# Side-chain replacements in a minibinder against AcuB

The target is the acetoin utilization protein AcuB from a Gammaproteobacteria bacterium.

Target sequence: MGIAEVSGNWNSRSIVCFEAFIRSLFENRESNVVSVDEIMTSGLFTLGPEDSMVAVYELMYNKNIRHVPIVSAEGGLIGIVSHRDLLSATPVSSESKSNIYSNTTTSEIMRTGVETISPSSNARLAAMTLERMKIGCLPVVENSQLVGIITSSDFIATAINLMEQIEFSEDTF

Starting binder sequence: SKKEKFIEIAENLIEFFKDEGNPPYAEEAKALLEQLKGGEPSKEELKEIHEQLKDLFKALLALQ

In silico complex, binder last:
Amino acid sequence: MGIAEVSGNWNSRSIVCFEAFIRSLFENRESNVVSVDEIMTSGLFTLGPEDSMVAVYELMYNKNIRHVPIVSAEGGLIGIVSHRDLLSATPVSSESKSNIYSNTTTSEIMRTGVETISPSSNARLAAMTLERMKIGCLPVVENSQLVGIITSSDFIATAINLMEQIEFSEDTF
Amino acid sequence: SKKEKFIEIAENLIEFFKDEGNPPYAEEAKALLEQLKGGEPSKEELKEIHEQLKDLFKALLALQ
């Protein structure tokens, strides 16, 4: 089975286009700068390095997420498992799939050395960084602690919030 | 102007839904774009278009 692109996957061009679109929505506000902490997802669902692929699969399915940060007991980022990482670790034979899921740890499939960003950083930097990254998730770290993640969904959610702030008065038409 | 911003929003949504492989939502965005370009929308029409554009963004978010 060859490599196939998954339908519904955001390309990096779309993320940068969304950030530029968000900036255009700010023209009626005093601040044209959006920081990472304003758009990031906090309240994360994480796993430890000794958790199984079953735990990853269940978390992704039950919480409808495509990236799971792997953290130490102290809360420091160790790595990330993406939905693509999970699929790549899944055997071709469906008969061995359950056994592999139970016997493989997150540390065996996770990506390490993942680029991170500060919560005080500019959202434009975050968008440009996401454009370069293959995993589609940018962890947000402060004081050696994982405090959030940014994905393409966060830019879409931000656009929705900004549209809700559009005022309708006679002077704006 | 808000009309010009909504035109830009609709144009982007058409492309985002095409990239997602969702023609029905792309057609909804296109209908809103044609409504925006087809004349001088009233304030009430712009409010309705605004709500529909927000709903399309929510649909796009749900597809992620």
């Amino acid at each position: 089975m060859g490599i196939a692109e998954v339908s519904g996957n955001w390309n990096s061009r779309s993320i940068v286009c969304f950030e530029a679109f968000i900036r255009s929505l700010f023209e009626n506000r005093e601040s044209n700068v959006v920081s990472v902490d304003e758009i990031m997802t906090s309240g994360l669902f994480t796993l430890g390095p000794e958790d199984s692929m079953v735990a990853v699969y269940e978390l992704m399915y039950n919480k409808n997420i495509r990236h799971v940060p792997i953290v130490s007991a102290e809360g420091g980022l160790i790595g990330i498992v993406s939905h693509r990482d999970l699929l790549s670790a899944t055997p071709v034979s469906s008969e061995s799939k359950s056994n592999i899921y139970s016997n493989t740890t997150t540390s065996e499939i996770m990506r390490t050395g993942v680029e991170t960003i500060s919560p005080s950083s500019n959202a434009r930097l975050a968008a440009m960084t996401l454009e370069r990254m293959k995993i589609g998730c940018l962890p947000v770290v402060e004081n050696s602690q994982l405090v959030g993640i940014i994905t393409s969904s966060d830019f879409i959610a931000t656009a929705i919030n900004l549209m809700e702030q559009i005022e309708f008065s006679e002077d704006t038409f | 102007s808000k009309k010009e911003k909504f035109i830009e929003i609709a144009e982007n949504l058409i492309e985002f839904f095409k990239d997602e492989g969702n023609p029905p939502y792309a057609e909804e965005a296109k209908a809103l774009l044609e409504q925006l370009k087809g004349g001088e929308p009233s304030k009430e029409e712009l409010k309705e278009i605004h709500e529909q554009l927000k709903d399309l963004f929510k649909a796009l978010l749900a597809l992620q």

All structures and outcomes here are computed, with each verdict resting on a predicted interface and none on an experiment.

## Helix 1 and the far end of helix 3

The first candidate carries Asn12→Ile in binder helix 1 and is predicted to bind worse than the starting design. Asn12 only grazes target Phe21, whereas the isoleucine lies against target Trp10. Binder Glu20 loses its hydrogen bond to that tryptophan, and binder Leu60 leaves target Trp10 and Ile156. These losses may outweigh the gains, which include a salt bridge from binder Lys43 to target Glu170. The starting design remains the running best.

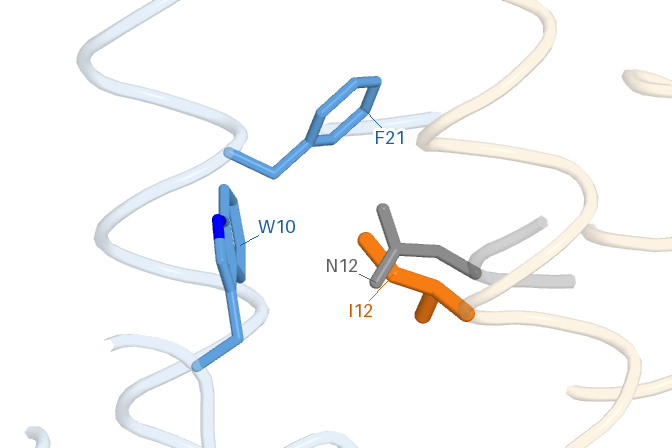
Binder Asn12→Ile with target Trp10 and Phe21, showing the old side chain in gray, the new one in orange and target residues in blue. Dashes in these pictures mark polar contacts in a single prediction; the text goes by what most predictions agree on, which may be fewer bonds.

Lys5→Tyr in helix 1, together with Leu60→Ala in helix 3, is expected to reduce affinity sharply. Binder Lys5 hydrogen-bonds to the backbone of target Ser24 and forms a salt bridge with Glu27, while binder Leu60 rests on target Trp10 and Ile156. Tyrosine lacks the charge and alanine most of the nonpolar bulk, but the candidate cannot be placed reliably, so its new contacts are unknown.

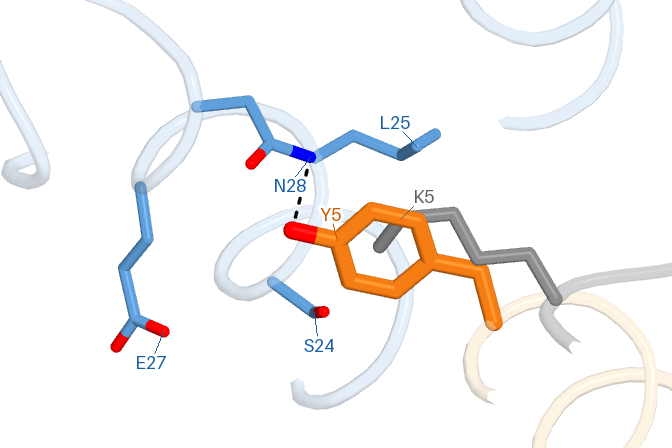
Binder Lys5→Tyr with target Ser24, Leu25, Glu27 and Asn28.

The helix 3 pair Lys58→Glu and Leu60→Met is computed to be strongly unfavorable. In the running best, binder Lys58 lies along target Ile160. A glutamate there could be repelled by nearby target Glu164, and methionine may fit the site of binder Leu60 less well. With no dependable model of the complex, both explanations are conjecture.

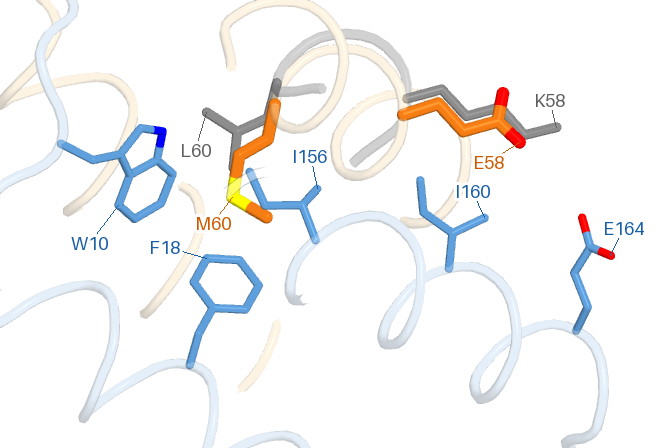
Binder Leu60→Met and Lys58→Glu, laid onto the earlier design's pose, with target Trp10, Phe18, Ile156, Ile160 and Glu164.

Combining Phe6→Leu in helix 1 with Gln64→Met in the terminal loop gives a candidate far inferior by the score. Binder Phe6 meets target Phe168, and binder Gln64 hydrogen-bonds to target Trp10 while touching Ile156. The replacements remove an aromatic ring and a polar amide, but the binding mode is too uncertain to show which matters more.

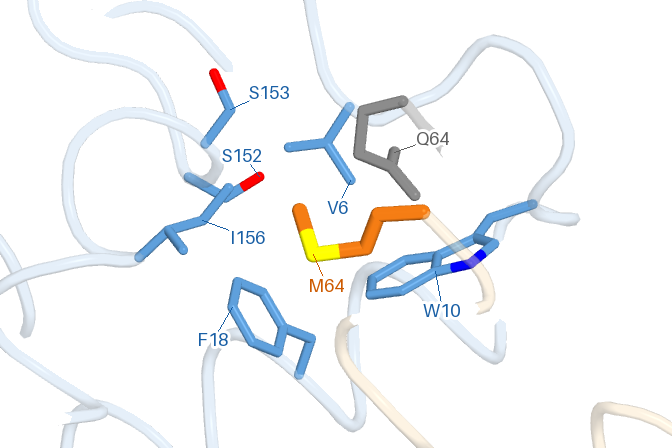
Binder Gln64→Met with target Trp10, Phe18, Ser152, Ser153 and Ile156.

Glu8→Gln in helix 1 and Leu61→Gln in helix 3 are together expected to hurt. Binder Gln8 turns a marginal contact with target Ser24 into a hydrogen bond. However, binder Leu61 spans target Ser153, Ile156 and Ile160, and glutamine keeps only Ile156. A polar amide probably suits this largely nonpolar patch poorly, although the pairing leaves that unproven.

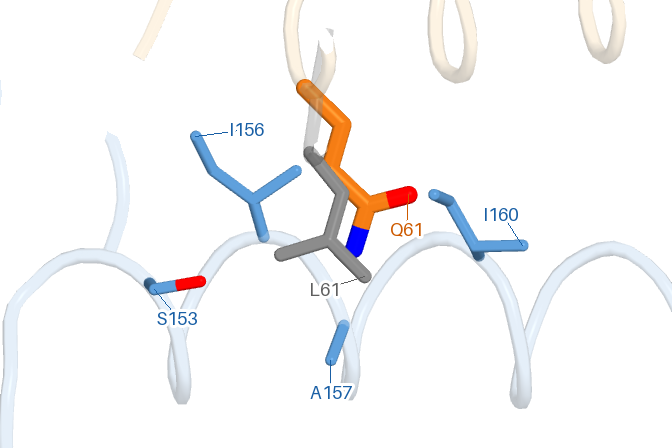
Binder Leu61→Gln with target Ser153, Ile156, Ala157 and Ile160.

## The surface around target Phe21 and Ser24

With Lys5→Arg in helix 1, predicted affinity is essentially unchanged. Arginine preserves the salt bridge to target Glu27 but gives up the hydrogen bond to the backbone of target Ser24, which suggests that this bond is dispensable. The replacement is not kept.

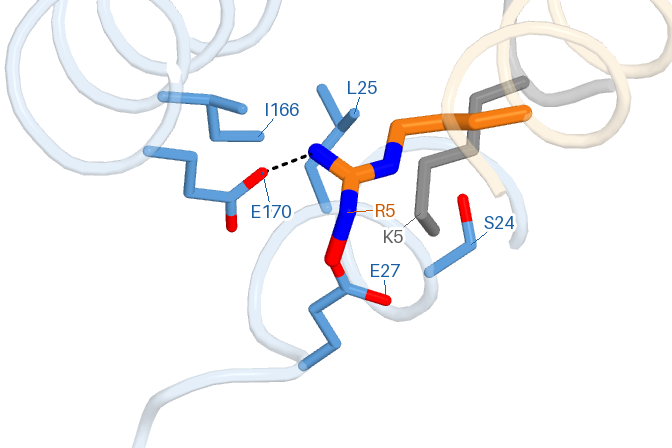
Binder Lys5→Arg with target Ser24, Leu25, Glu27, Ile166 and Glu170.

Phe57→Tyr, in helix 3, is computed to be unfavorable. Binder Phe57 sits in a hydrophobic pocket formed by target Phe18, Phe21, Ala159, Ile160 and Met163. Tyrosine retains all of these but Ala159, and binder Leu60 slips off target Trp10. The added hydroxyl may be too bulky or too polar for the pocket.

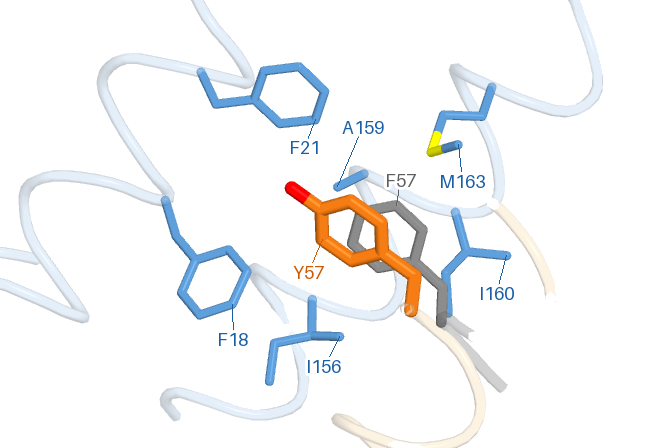
Binder Phe57→Tyr with target Phe18, Phe21, Ala159, Ile160 and Met163.

A candidate with Leu46→Tyr and Leu60→Val, both in helix 3, is predicted to bind much worse. The original leucines contact target Phe173 and the Trp10 and Ile156 patch, respectively, and no trustworthy arrangement emerges for their replacements. Alanine, methionine and valine at binder position 60 have now all accompanied large losses. This suggests a preference for leucine, though a second replacement is present each time.

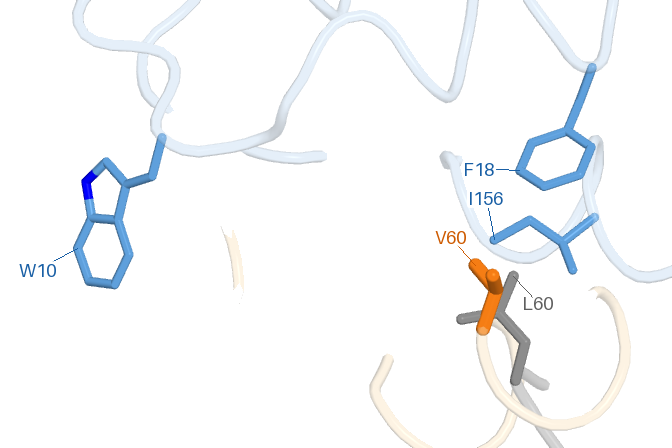
Binder Leu60→Val with target Trp10, Phe18 and Ile156.

The helix 1 replacement Glu8→Thr is expected to reduce affinity. Both side chains merely brush target Ser24, so the local contacts do not explain the result. Elsewhere, binder Ile9 gains target Leu25, but binder Lys2 and Leu46 leave target Phe173. Threonine is a poorer helix former than glutamate and may disturb the interface indirectly.

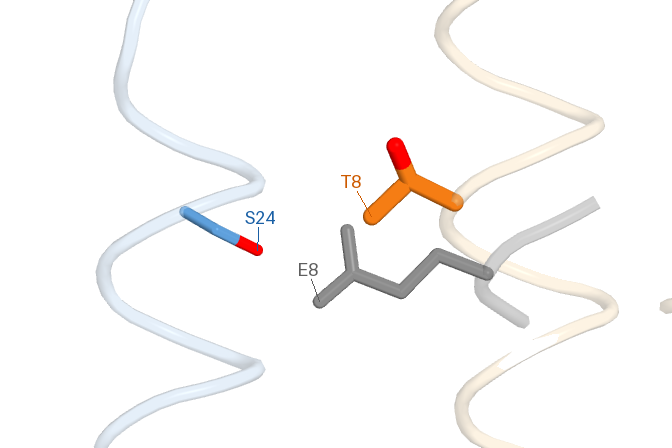
Binder Glu8→Thr with target Ser24.

Ile9→Leu with Phe16→Glu, both in helix 1, is inferior by the score. The binder shifts, and its position 9 trades target Phe21 for Ser24 and Leu162 while keeping Met163. Binder Phe16 had lain against target Trp10 and Phe18, whereas the glutamate touches Phe21 and forms a salt bridge with Arg13. Binder Phe57 also loses target Phe18, so the new charge pair may not repay the disrupted hydrophobic packing.

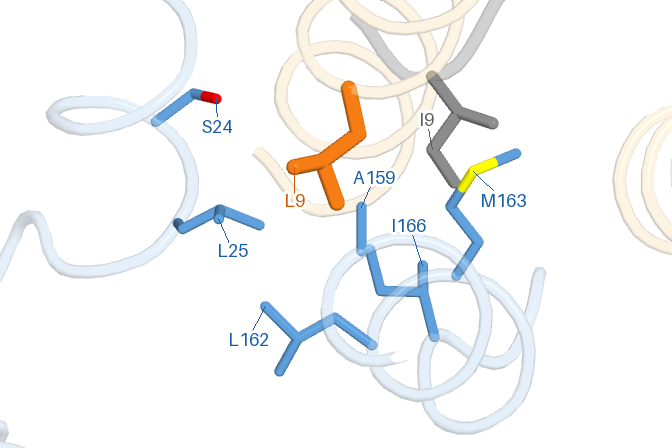
Binder Ile9→Leu, with the old binder laid onto the new pose, near target Ser24, Leu25, Leu162, Met163 and Ile166.

Phe57→Leu in helix 3 is expected to enhance affinity. Leucine keeps target Phe18 and Ile160 but no longer reaches Phe21, Ala159 or Met163, and binder Phe16, Glu20 and Leu60 all lose contacts with target Trp10. The contacts therefore do not account for the gain. Given the tyrosine result, one inference is that the pocket accommodates a smaller aliphatic group more comfortably than a ring. This candidate becomes the running best.

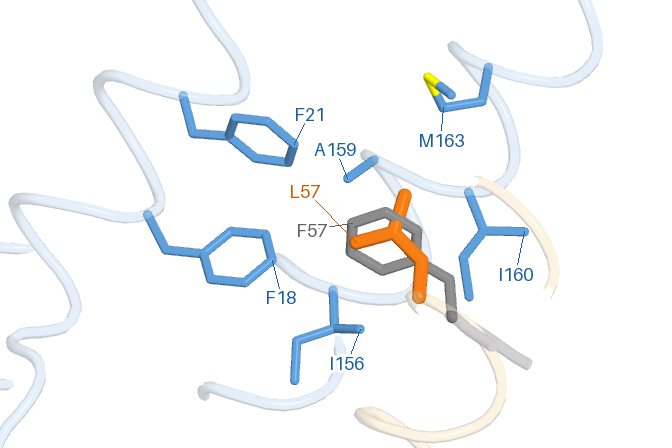
Binder Phe57→Leu with target Phe18, Phe21, Ala159, Ile160 and Met163.

## Both ends of helix 1 and the middle of helix 3

Adding Lys2→Arg and Asn12→Ile in helix 1 is computed to be favorable. Binder Lys2 contacts target Ile166, Phe168 and the backbone of Glu167, whereas arginine reaches Ile166, Thr172 and Phe173 and hydrogen-bonds to the Thr172 backbone. Binder Ile12 replaces a faint contact with target Phe21 by nonpolar packing against Cys17 and Phe18, and binder Ile9 also gains Phe18.

The same isoleucine was unfavorable alone in the starting design, where it met target Trp10. Its effect may depend on the smaller binder Leu57, but the contribution of Arg2 cannot be separated here. Both replacements join the running best.

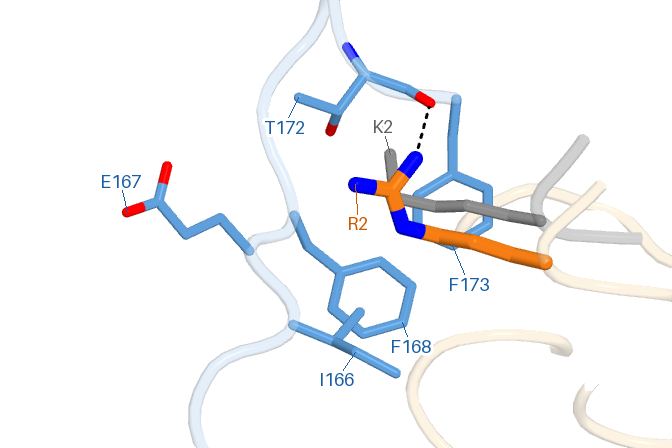
Binder Lys2→Arg with target Ile166, Glu167, Phe168, Thr172 and Phe173.

Phe16→Ser in helix 1, paired with Lys54→Ile in helix 3, is superior by the score. Binder Phe16, here against target Trp10, Ser14 and Phe18, gives way to a small hydroxyl side chain that hydrogen-bonds to Ser14. Binder Ile54 touches target Met163 and Glu164 as the lysine did, perhaps offering the methionine a more hydrophobic partner. Either change could be responsible, and both are carried forward.

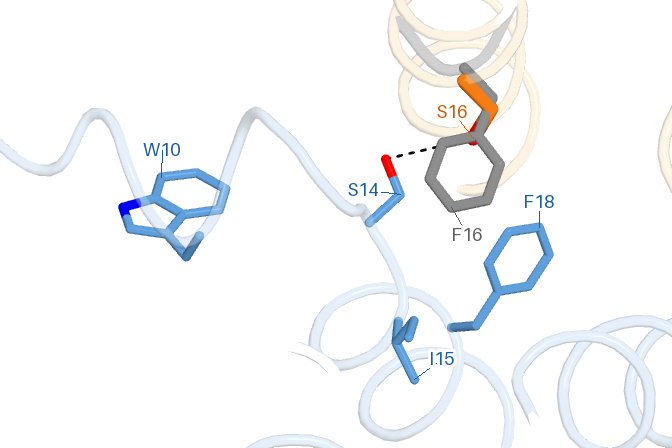
Binder Phe16→Ser with target Trp10, Ser14, Ile15 and Phe18.

Asp19→Asn in helix 1 and His50→Tyr in helix 3 are expected to hurt considerably. The binder adopts a different orientation, and its position 19 loses contact with target Ser12. Binder His50 hydrogen-bonds to the backbone of target Met163 and rests against Met163 and Phe168. Tyrosine touches Met163 and Ile166 without that bond, plausibly because the larger ring cannot reproduce the imidazole's geometry. The running best stands.

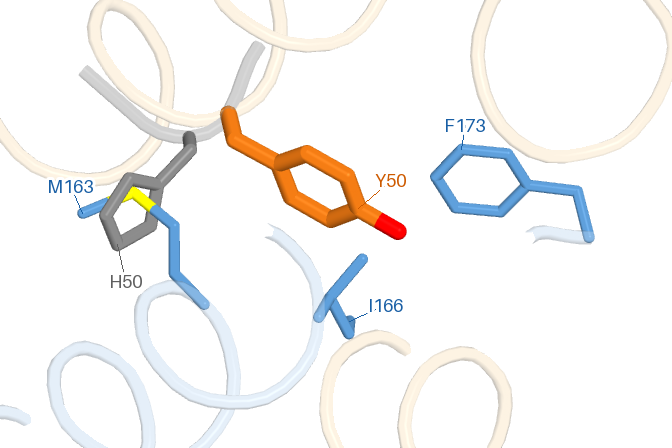
Binder His50→Tyr, with the old binder laid onto the new pose, near target Met163, Ile166 and Phe173.

## The target's C-terminal loop and the Phe18 region

Arg2→Lys in helix 1 with Lys43→Asn in helix 3 makes little difference to predicted binding. In the running best, binder Arg2 contacts target Ile166, Phe168 and the Glu167 backbone, and hydrogen-bonds to Thr172. Lysine keeps all but the Thr172 bond. Binder Asn43 leaves target Phe173 and only skims the neighboring loop. Neither lost contact appears essential, and the candidate is not adopted.

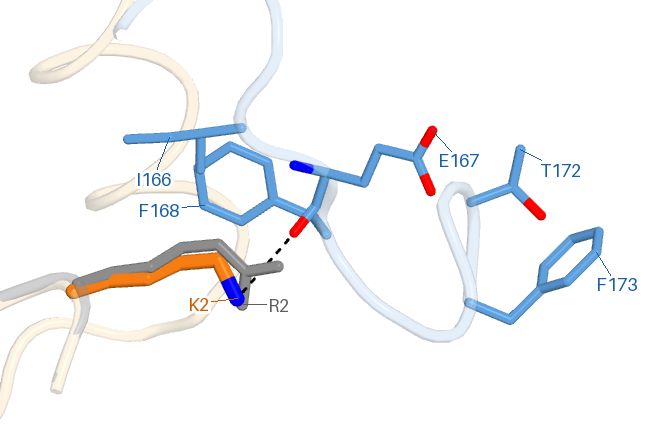
Binder Arg2→Lys with target Ile166, Glu167, Phe168, Thr172 and Phe173.

The helix 1 replacements Lys5→Asn and Asp19→Asn are computed to be about neutral. The shorter binder Asn5 keeps target Leu25 but loses Ser24, and binder Asn19 moves from target Ser12 to the fringe of Asn11 and Ser14. Tolerance of Asn19 here points to His50→Tyr as the likelier cause of the earlier large loss. Neither replacement is retained.

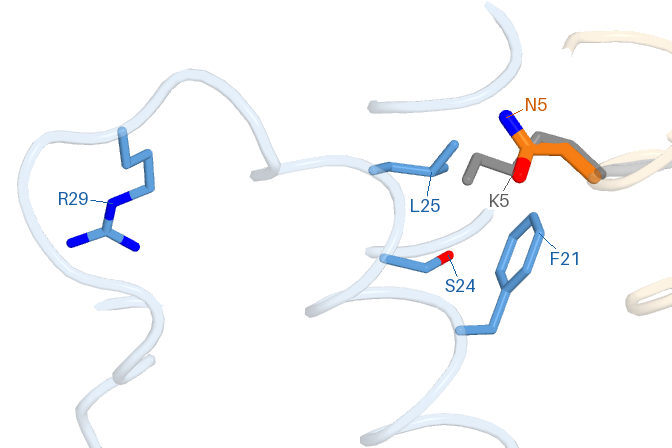
Binder Lys5→Asn with target Phe21, Ser24, Leu25 and Arg29.

Leu46→Phe and Lys47→Asp, adjacent in helix 3, are expected to reduce affinity greatly. Binder Phe46 adds target Phe168 to the leucine's contact with Phe173, but Asp47 loses the lysine's hold on Phe168. The binder shifts, and its Lys5 and Glu8 lose contacts with target Ser24, Leu25 and Phe21. A short, negative side chain may suit this acidic loop poorly, or the larger ring may displace the binder. The pair is dropped.

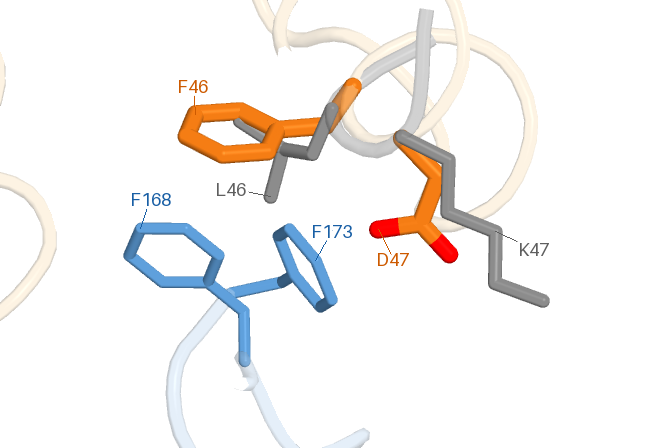
Binder Leu46→Phe and Lys47→Asp, with the old binder laid onto the new pose, near target Phe168 and Phe173.

With Ile12→Leu in helix 1 and Leu57→Phe in helix 3, the binder is predicted to bind far worse. Binder position 12 keeps target Cys17 and Phe18 but exchanges Phe21 for Ser14. The restored Phe57 again reaches target Phe21, Ala159 and Met163, while binder Phe6 loses Met163 and Glu8 loses Phe21. The ring may crowd helix 1 away from these residues, consistent with the earlier benefit of Leu57, although Leu12 may share the cost.

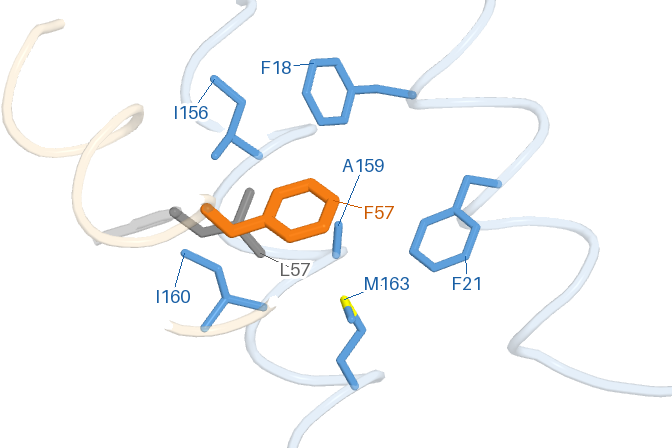
Binder Leu57→Phe with target Phe18, Phe21, Ala159, Ile160 and Met163.

## The complete interface

The best design overall carries Lys2→Arg, Asn12→Ile, Phe16→Ser, Lys54→Ile and Phe57→Leu. It is predicted to bind far better than the starting design, and its interface is modelled with confidence.

Final binder sequence: SRKEKFIEIAEILIESFKDEGNPPYAEEAKALLEQLKGGEPSKEELKEIHEQLIDLLKALLALQ

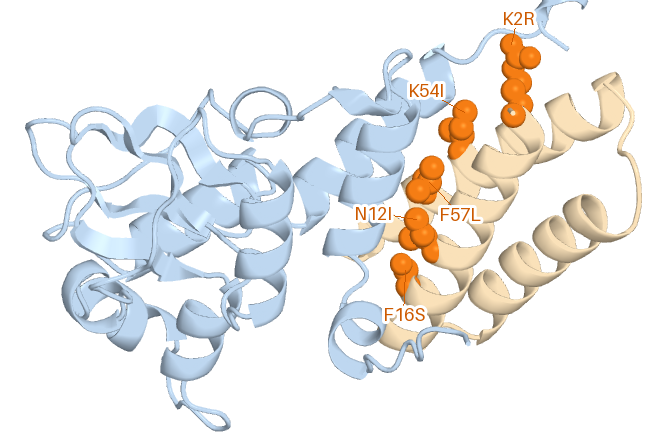
The whole final complex, with the target in pale blue, the binder in pale orange and side chains that differ from the start as orange spheres.

The predictions favor aliphatic side chains over the target's hydrophobic face. Binder Ile9 and Ile12 cover target Phe18 and Phe21, binder Ile54 meets target Met163, and binder Leu57, Leu60 and Leu61 cover target Phe18, Ile156 and Ile160. The clearest preference is at binder position 57, where leucine surpasses phenylalanine and tyrosine is worse still. Isoleucine at position 12 is favored only in combination with other replacements.

Around this core, the models favor a small hydrogen-bonding residue at binder position 16, facing target Ser14, and histidine at position 50 for the target Met163 backbone. Binder Phe6, Leu46 and Lys47 hold target Phe168 and Phe173, while binder Gln64 makes polar contacts with target Arg66 and Ser152. Binder position 2 appears to accept lysine or arginine, and positions 5, 19 and 43 tolerate asparagine.

The predictions argue against aromatic rings at binder position 57 and threonine at position 8. With less certainty, because the evidence comes from paired replacements, they also disfavor replacing binder Leu60 or His50, enlarging position 46 to a ring, making position 61 polar, and placing acidic residues at positions 16, 47 or 58.